# A helical minibinder on a histidine kinase

The binder covered a long helical surface on a histidine kinase from Eubacteriales, a strip of aromatic and aliphatic side chains bordered by polar and charged ones. The binder itself had 64 residues and presented two helices to that surface. All structures and binding effects were computational predictions, with no experimental measurements behind them.

Target sequence: MVNLDKKILYEQLDNFQILRHDFLNYFQVIKGYLQLNMPDKALAYIDEVLVEIRPQQDIYKIGQKTLLGILLGWYFKLRLKGAEFVLDFPPEMKNEEFWLNHWQEEYALSFSGYTKDCLDLFVQGDQDVETLTAKIQFGVISGGFSCEFRLYKEDNLLEMNVYSTVYQKV

Starting binder: SLKERLSEFFKERYELLKIIDEEKDEISDKDEFSKEIKKFLIELKKIVVDKPIFVIELAKDNEN

Co-folded model of the target and the binder:
Amino acid sequence: MVNLDKKILYEQLDNFQILRHDFLNYFQVIKGYLQLNMPDKALAYIDEVLVEIRPQQDIYKIGQKTLLGILLGWYFKLRLKGAEFVLDFPPEMKNEEFWLNHWQEEYALSFSGYTKDCLDLFVQGDQDVETLTAKIQFGVISGGFSCEFRLYKEDNLLEMNVYSTVYQKV
Amino acid sequence: SLKERLSEFFKERYELLKIIDEEKDEISDKDEFSKEIKKFLIELKKIVVDKPIFVIELAKDNEN
Repeated sequence: MVNLDKKILYEQLDNFQILRHDFLNYFQVIKGYLQLNMPDKALAYIDEVLVEIRPQQDIYKIGQKTLLGILLGWYFKLRLKGAEFVLDFPPEMKNEEFWLNHWQEEYALSFSGYTKDCLDLFVQGDQDVETLTAKIQFGVISGGFSCEFRLYKEDNLLEMNVYSTVYQKV
Repeated sequence: SLKERLSEFFKERYELLKIIDEEKDEISDKDEFSKEIKKFLIELKKIVVDKPIFVIELAKDNEN
């Protein structure tokens, strides 16, 4: 999977520029509120930023390198579409040892394709992506894993797409 | 080139970490407001720290 790993690497380098710009902007906004003697607004802004960055922090807890890279790419692409990213996964997935028995190299390409398919749902739905939430739930399967993508507008489920390694033949 | 992109990344990462540390050092520990801002800066720093571990691992794989 050399071509996929290289693609993930270039995406991470590009996405760091976005991250750096965002962080410098956070500092400017916070300093602005402090200079205007508005510390309550600075704290409220910090709370908003913490909600925005929490999914990225959660992705870094995943114990499989390639999956982590695919998820980071997915996170930034969903942010570009204006959708919130909500991630939930079993605690076992934090452990590198878990993935020795639950990861095969074939899963990288199929899962990457699945994330692309999920991104295409935004175009097909003809929805205002700025009001959307992408809820992503991982599950454990013998010798693999599952992933459920649910796209919401407010509290209404618009689309659902399921990935399972059961169909990826070991 | 990938080497140029990686060199730029590590330079910018180092500079961003330095900025975060400078912002943190300018803030007092004496009230709850200042403590919350410091906690926030620590969370931002964690994201920047984790990024190069992943990039380093991918870069090693692509050298082969």

Every substitution was made in the binder. Each design was built from, and compared with, the best sequence available at that point, called the template.

## The central patch and its borders

With p.Leu16Arg introduced, predicted affinity fell steeply. The binder's Leu16, on helix 1, had rested against target Phe16, Arg20 and Phe23, whereas the variant could not be placed reliably. A positive charge was probably unwelcome between two aromatic rings and another arginine.

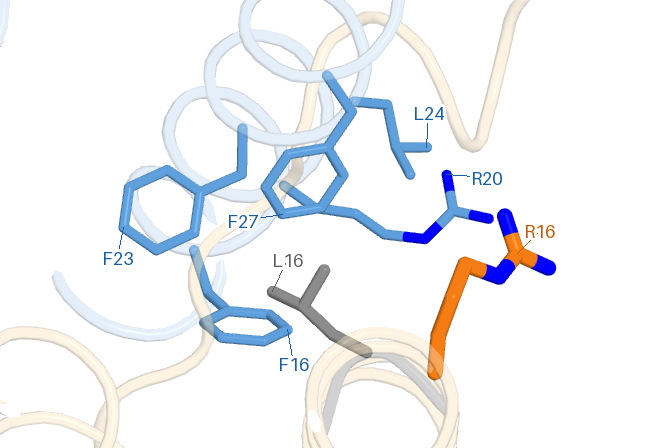
The p.Leu16Arg variant overlaid on the template pose near target Phe16, Arg20 and Phe23, with the old side chain gray, the new one orange and target residues blue. Dashes in these pictures mark polar contacts in a single prediction; only those that persist from model to model count as bonds in the text.

Together, p.Arg13Ala on helix 1 and p.Asp50Asn on helix 2 yielded a binder predicted to grip more firmly, and it became the template. Position 13 still touched target Phe16, and position 50 still touched target Tyr60. Elsewhere, binder Leu58 gained target Lys65 while binder Ile47 lost target Leu19. Removing charges beside aromatic rings may have helped, but neither substitution was tested alone.

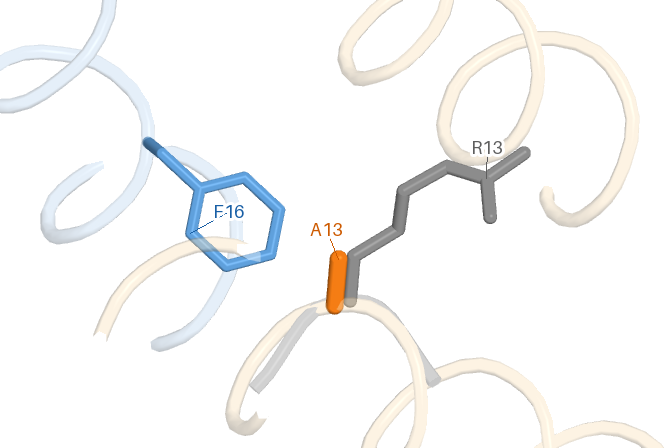
The p.Arg13Ala substitution beside target Phe16.

Once p.Leu16Ile was introduced, the modelled interaction weakened greatly. Isoleucine kept target Arg20 and reached Leu24, but lost both Phe16 and Phe23. Although as hydrophobic as leucine, it branches closer to the backbone, and that shape apparently fitted the site poorly.

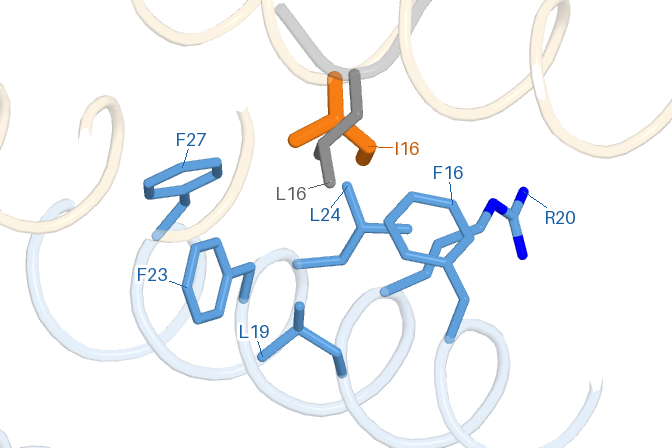
The p.Leu16Ile substitution among target Phe16, Arg20, Phe23 and Leu24.

For p.Leu16Asn, the prediction was a large drop in affinity. Of leucine's three target partners, asparagine retained only Arg20. Its small polar amide was probably a poor cover for the two phenylalanines.

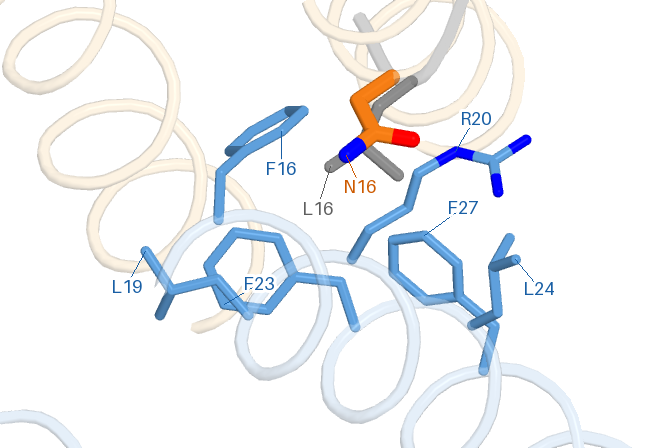
The p.Leu16Asn substitution near target Phe16, Arg20 and Phe23.

## Along helix 2

Following p.Lys35Glu and p.Leu44Asn, predicted binding was severely reduced, and no dependable binding arrangement emerged. Binder Lys35 had made no lasting contact, whereas Leu44 had sat against target Phe23, Tyr26 and Phe27. Placing an amide in that aromatic cluster was the likelier cause, though the pairing left this unproven.

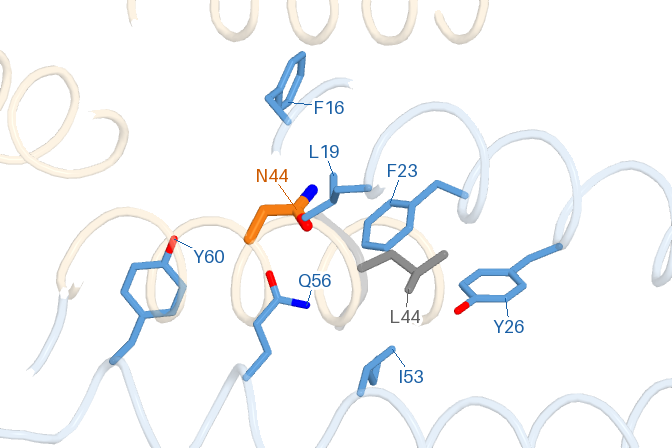
The p.Leu44Asn variant overlaid on the template pose near target Phe23 and Tyr26.

With p.Phe54Leu, the binder was expected to bind more avidly, and this design became the template. Leucine preserved the contacts with target Gln12, Lys65 and Leu68 while giving up Gly69 and Leu72. The smaller side chain may have settled more comfortably, but the contacts alone did not explain the gain.

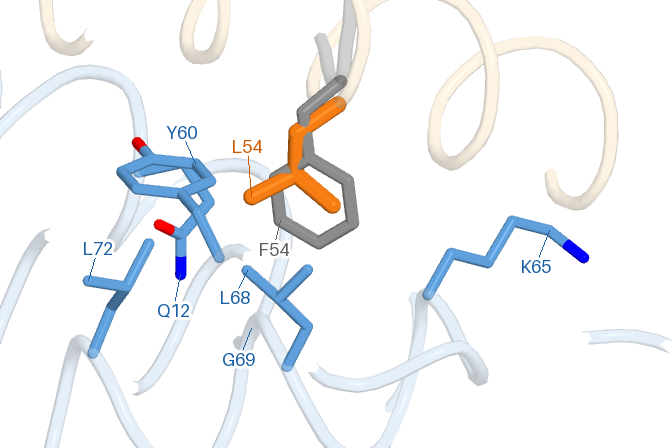
The p.Phe54Leu substitution among target Gln12, Lys65, Leu68, Gly69 and Leu72.

When p.Lys51Gln was introduced, computed affinity dropped sharply. Binder Lys51 had hydrogen-bonded to target Gln12 and lain against Phe16. Glutamine kept the Phe16 contact but bonded to target Tyr60 instead. That exchange of partners did not obviously account for so large a loss.

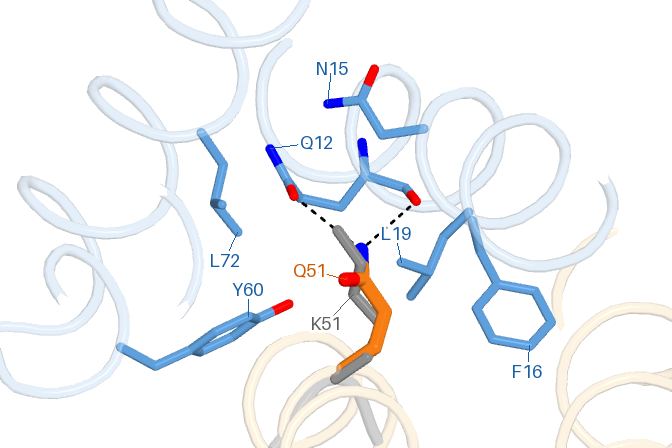
The p.Lys51Gln substitution near target Gln12, Phe16 and Tyr60.

## In and around the nonpolar core

Made on the updated template, p.Leu16Arg gave a binder predicted to grip far less firmly. Leucine's packing against target Phe16, Arg20 and Phe23 again gave way to an uncertain placement. The substitutions adopted in the meantime had not made room for this charge.

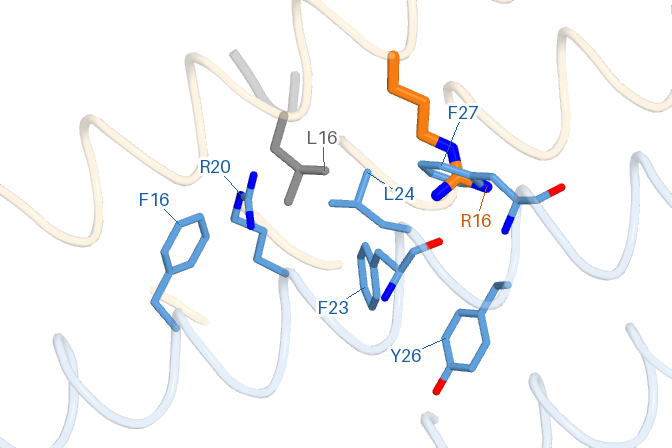
The p.Leu16Arg variant overlaid on the template pose beside target Phe16, Arg20 and Phe23.

After p.Phe10Tyr on helix 1, the predicted interaction persisted essentially unaltered, and the template was kept. Neither ring made lasting contact with the target, which probably explained why the added hydroxyl mattered little. Binder Leu58 lost target Ile8 without evident cost.

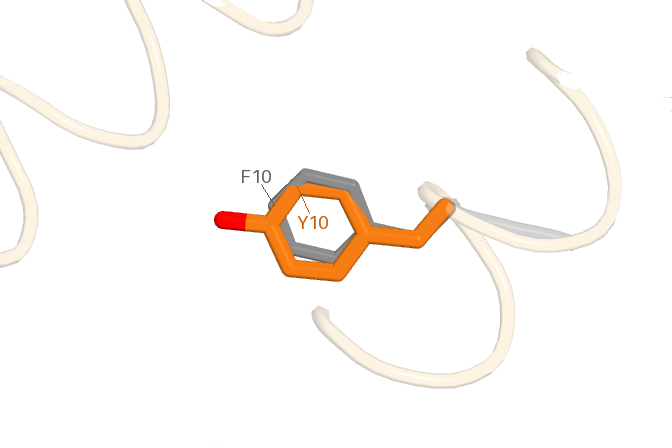
The p.Phe10Tyr substitution, with no target residue near enough to be drawn.

The pair p.Phe9Leu and p.Ile47Phe registered a decline in predicted affinity. Binder position 9 still met target Leu13 and Phe16, while the new ring at 47 added Gln56 to target Leu19, Phe23, Ile53 and Gln57. However, binder Leu6, Leu16 and Leu58 lost target Leu13, Phe23 and Ile8, respectively. Redistributing bulk may have disturbed packing along both helices.

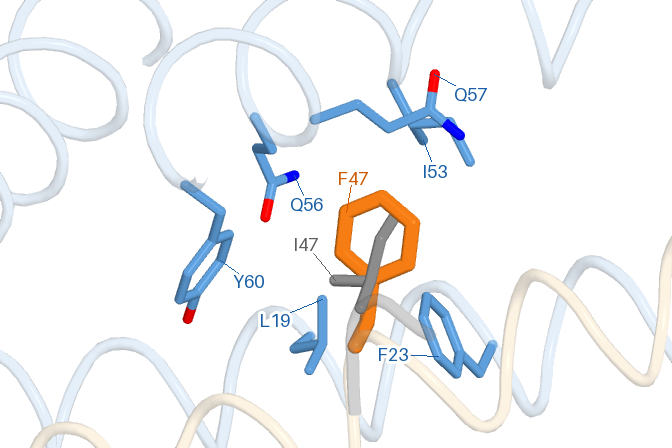
The p.Ile47Phe substitution among target Leu19, Phe23, Ile53, Gln56 and Gln57.

Following p.Leu16Asp, modelled binding was greatly reduced, with no trustworthy placement of the binder. Aspartate might in principle have paired with target Arg20, but leucine had also covered Phe16 and Phe23. A short, charged side chain presumably could not replace that nonpolar packing.

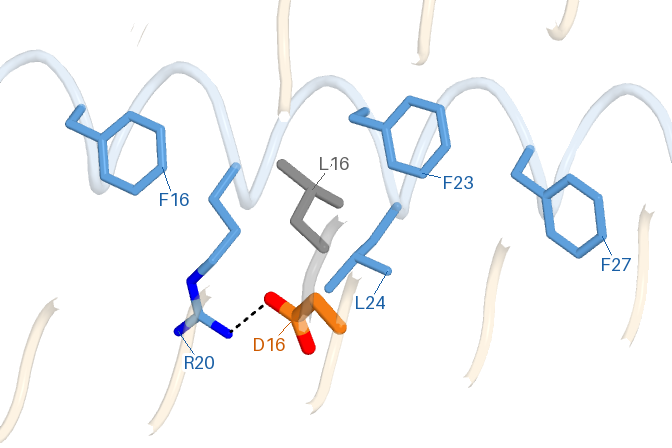
The p.Leu16Asp variant overlaid on the template pose near target Phe16, Arg20 and Phe23.

## The ends and flanks of the interface

With p.Leu58Asn and p.Asn62Arg at the end of helix 2, the binder was expected to bind far less avidly. Leu58 had nestled against target Ile8, Leu9 and Lys65, but its replacement only grazed Ile8, Gln12 and Lys65. Binder Arg62 lost asparagine's contacts with target Asp5 and Lys6, including a hydrogen bond to the Lys6 backbone. Either loss could have contributed.

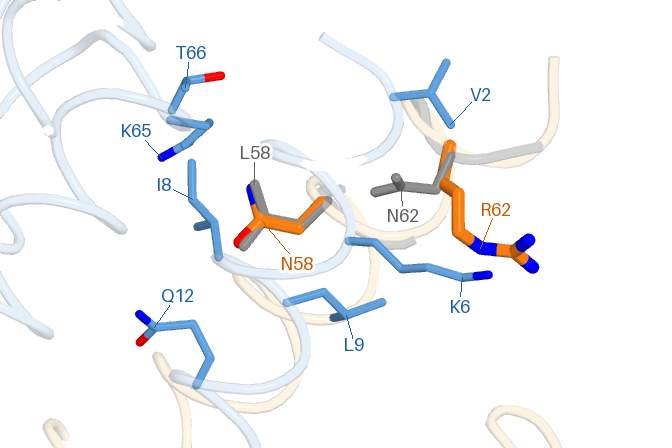
The p.Leu58Asn and p.Asn62Arg substitutions near target Lys6, Ile8, Leu9, Gln12 and Lys65.

With p.Leu16Met and p.Glu43Ile introduced, predicted affinity held roughly steady, and neither was adopted. Methionine lost target Phe16 but kept Arg20 and Phe23 and added Leu24. Unlike isoleucine and asparagine, this flexible nonpolar chain still reached Phe23, which may have mattered. Binder position 43 traded a hydrogen bond to target Gln57 for packing against Leu50, so opposing effects could also have cancelled.

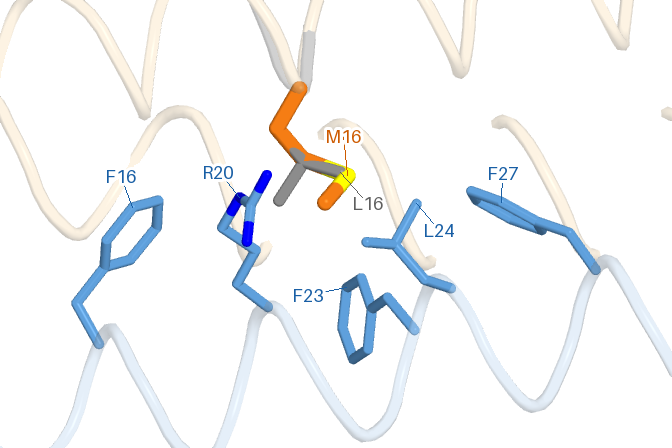
The p.Leu16Met substitution among target Phe16, Arg20, Phe23 and Leu24.

Combining p.Phe33Met with p.Lys51Gln produced a binder predicted to grip about as firmly as the template, which stayed in place. Met33, early in helix 2, kept target Pro39 and Leu43 but lost Asp40. Binder Gln51 again switched its hydrogen bond from target Gln12 to Tyr60. Since p.Lys51Gln alone had fared badly, methionine may have compensated, although the contacts did not show how.

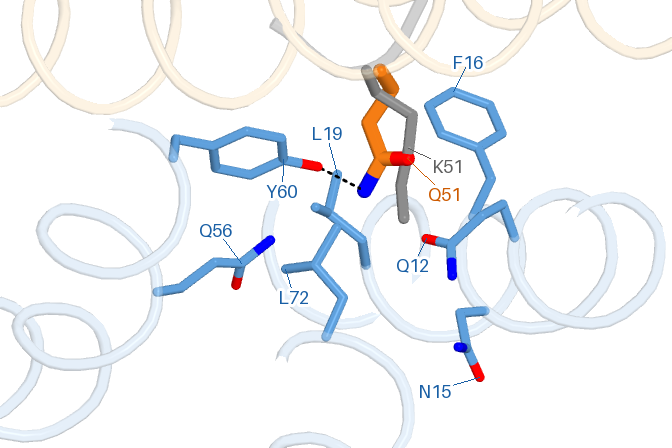
The p.Lys51Gln substitution near target Gln12, Phe16, Gln56 and Tyr60.

Once p.Leu44Val and p.Leu54Met were introduced, the computed interaction weakened markedly. Binder Val44 still touched target Phe23 and Phe27, while Met54 kept Gln12 and Leu68 but lost Lys65. Binder Leu16 also lost target Phe23. The shorter valine may have underfilled the core, but its effect could not be separated from methionine's.

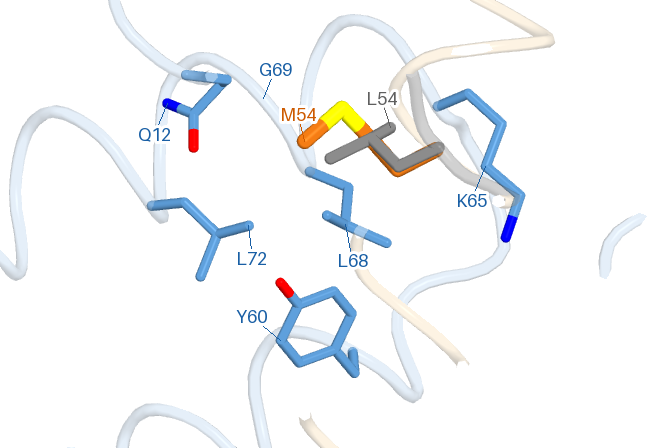
The p.Leu54Met substitution near target Gln12, Lys65 and Leu68.

For p.Ala13Arg with p.Glu23Lys, the affinity prediction was sharply down. The restored binder Arg13 touched target Phe16, as alanine had. At the far end of helix 1, Lys23 lay against target Phe27 and lost glutamate's salt bridge to Lys31, while binder Ile37 lost target Leu34 and Ile46. The charge reversal was a plausible cause, though the returning arginine could also have hurt.

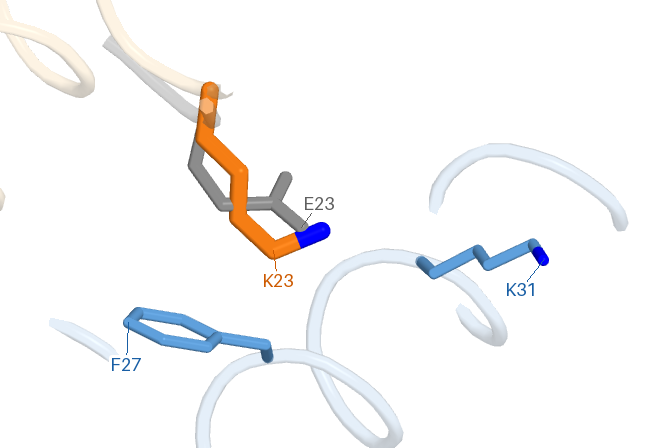
The p.Glu23Lys substitution beside target Phe27 and Lys31.

Following p.Arg5Glu and p.Val55Leu, predicted binding was much reduced. Binder Arg5, on helix 1, had formed a salt bridge with target Asp14 and touched Leu13, whereas glutamate met only Tyr10. On helix 2, Leu55 kept target Leu9 but exchanged Leu13 for Gln12. Binder Leu6 lost Leu13 too, so both charge pairing and coverage of that target leucine probably suffered.

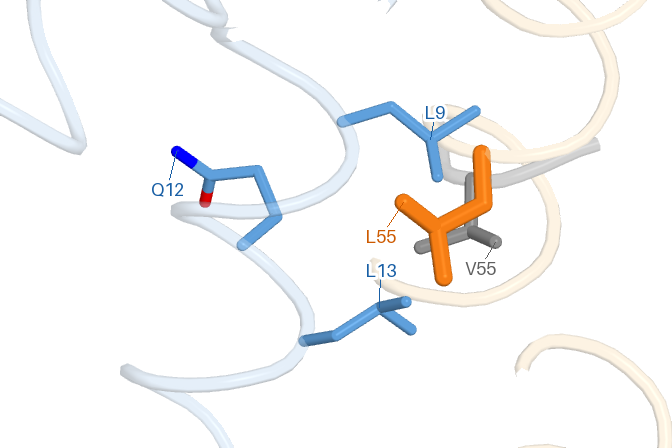
The p.Val55Leu substitution near target Leu9, Gln12 and Leu13.

With p.Glu23Lys and p.Leu41Met, the binder was expected to bind much less avidly, and its position on the target became uncertain. Binder Glu23 had paired with target Lys31, and Leu41 had leaned on Phe27. Both designs carrying Lys23 fared badly, consistent with repulsion from Lys31, but neither isolated that substitution.

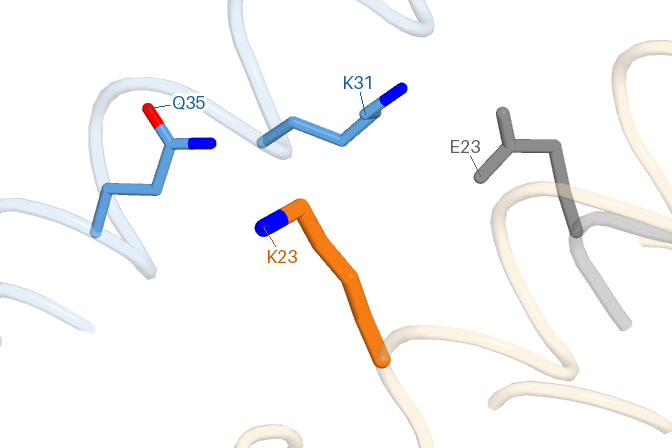
The p.Glu23Lys variant overlaid on the template pose near target Lys31 and Gln35.

With p.Phe33Tyr and p.Asn62Val introduced at opposite ends of helix 2, predicted affinity rose, and this design became the template. Tyr33 kept target Pro39 and Leu43 and exchanged Asp40 for Leu34. Val62 gave up the hydrogen bond to the target's Lys6 backbone, but still touched Asp5 and Lys6 and added Leu9. Extra nonpolar packing at either end could have supplied the gain.

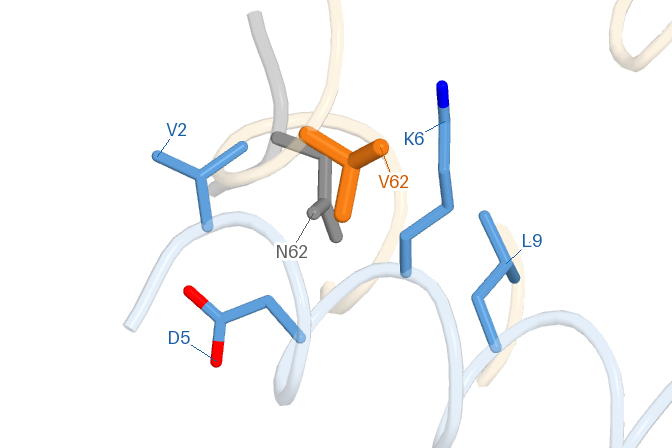
The p.Asn62Val substitution near target Asp5, Lys6 and Leu9.

## The complete interface

The best design overall carried p.Arg13Ala, p.Phe33Tyr, p.Asp50Asn, p.Phe54Leu and p.Asn62Val. It was predicted to bind far better than the starting sequence, with a confidently modelled interface.

Final binder: SLKERLSEFFKEAYELLKIIDEEKDEISDKDEYSKEIKKFLIELKKIVVNKPILVIELAKDVEN

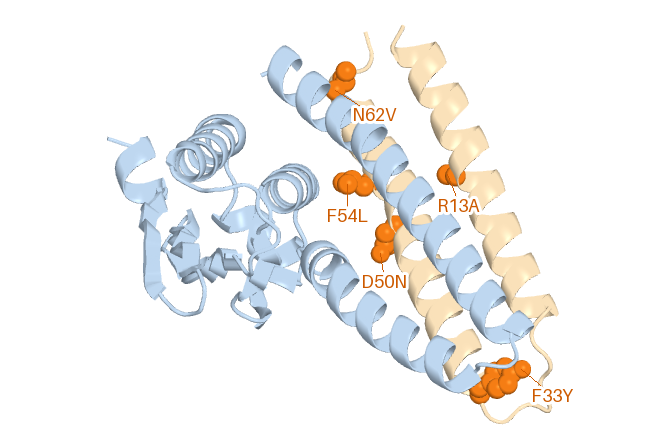
The whole final complex, with the target pale blue, the binder pale orange and side chains that differ from the start shown as orange spheres.

The predictions favored well-fitted nonpolar side chains over the target's Phe16, Phe23, Tyr26 and Phe27. The clearest requirement was at binder position 16, where leucine served well and methionine was tolerated in one pairing. Paired substitutions also supported keeping binder Leu44 and Ile47 in the core, and Val55 and Leu58 against the target's Ile8, Leu9 and Leu13 patch. At binder position 54, leucine was preferred to phenylalanine.

Around this core, the predictions favored complementary charges, with binder Arg5 facing target Asp14 and binder Glu23 facing target Lys31, though neither was tested alone. Lysine was the safer choice at binder position 51, beside target Gln12. The neutral binder residues Ala13 and Asn50 were favored as a pair, as were Tyr33 and Val62.

The choices to avoid were charged, polar or beta-branched side chains at binder position 16 and, less certainly, asparagine in place of Leu44 or Leu58 and reversal of either flanking charge at positions 5 and 23.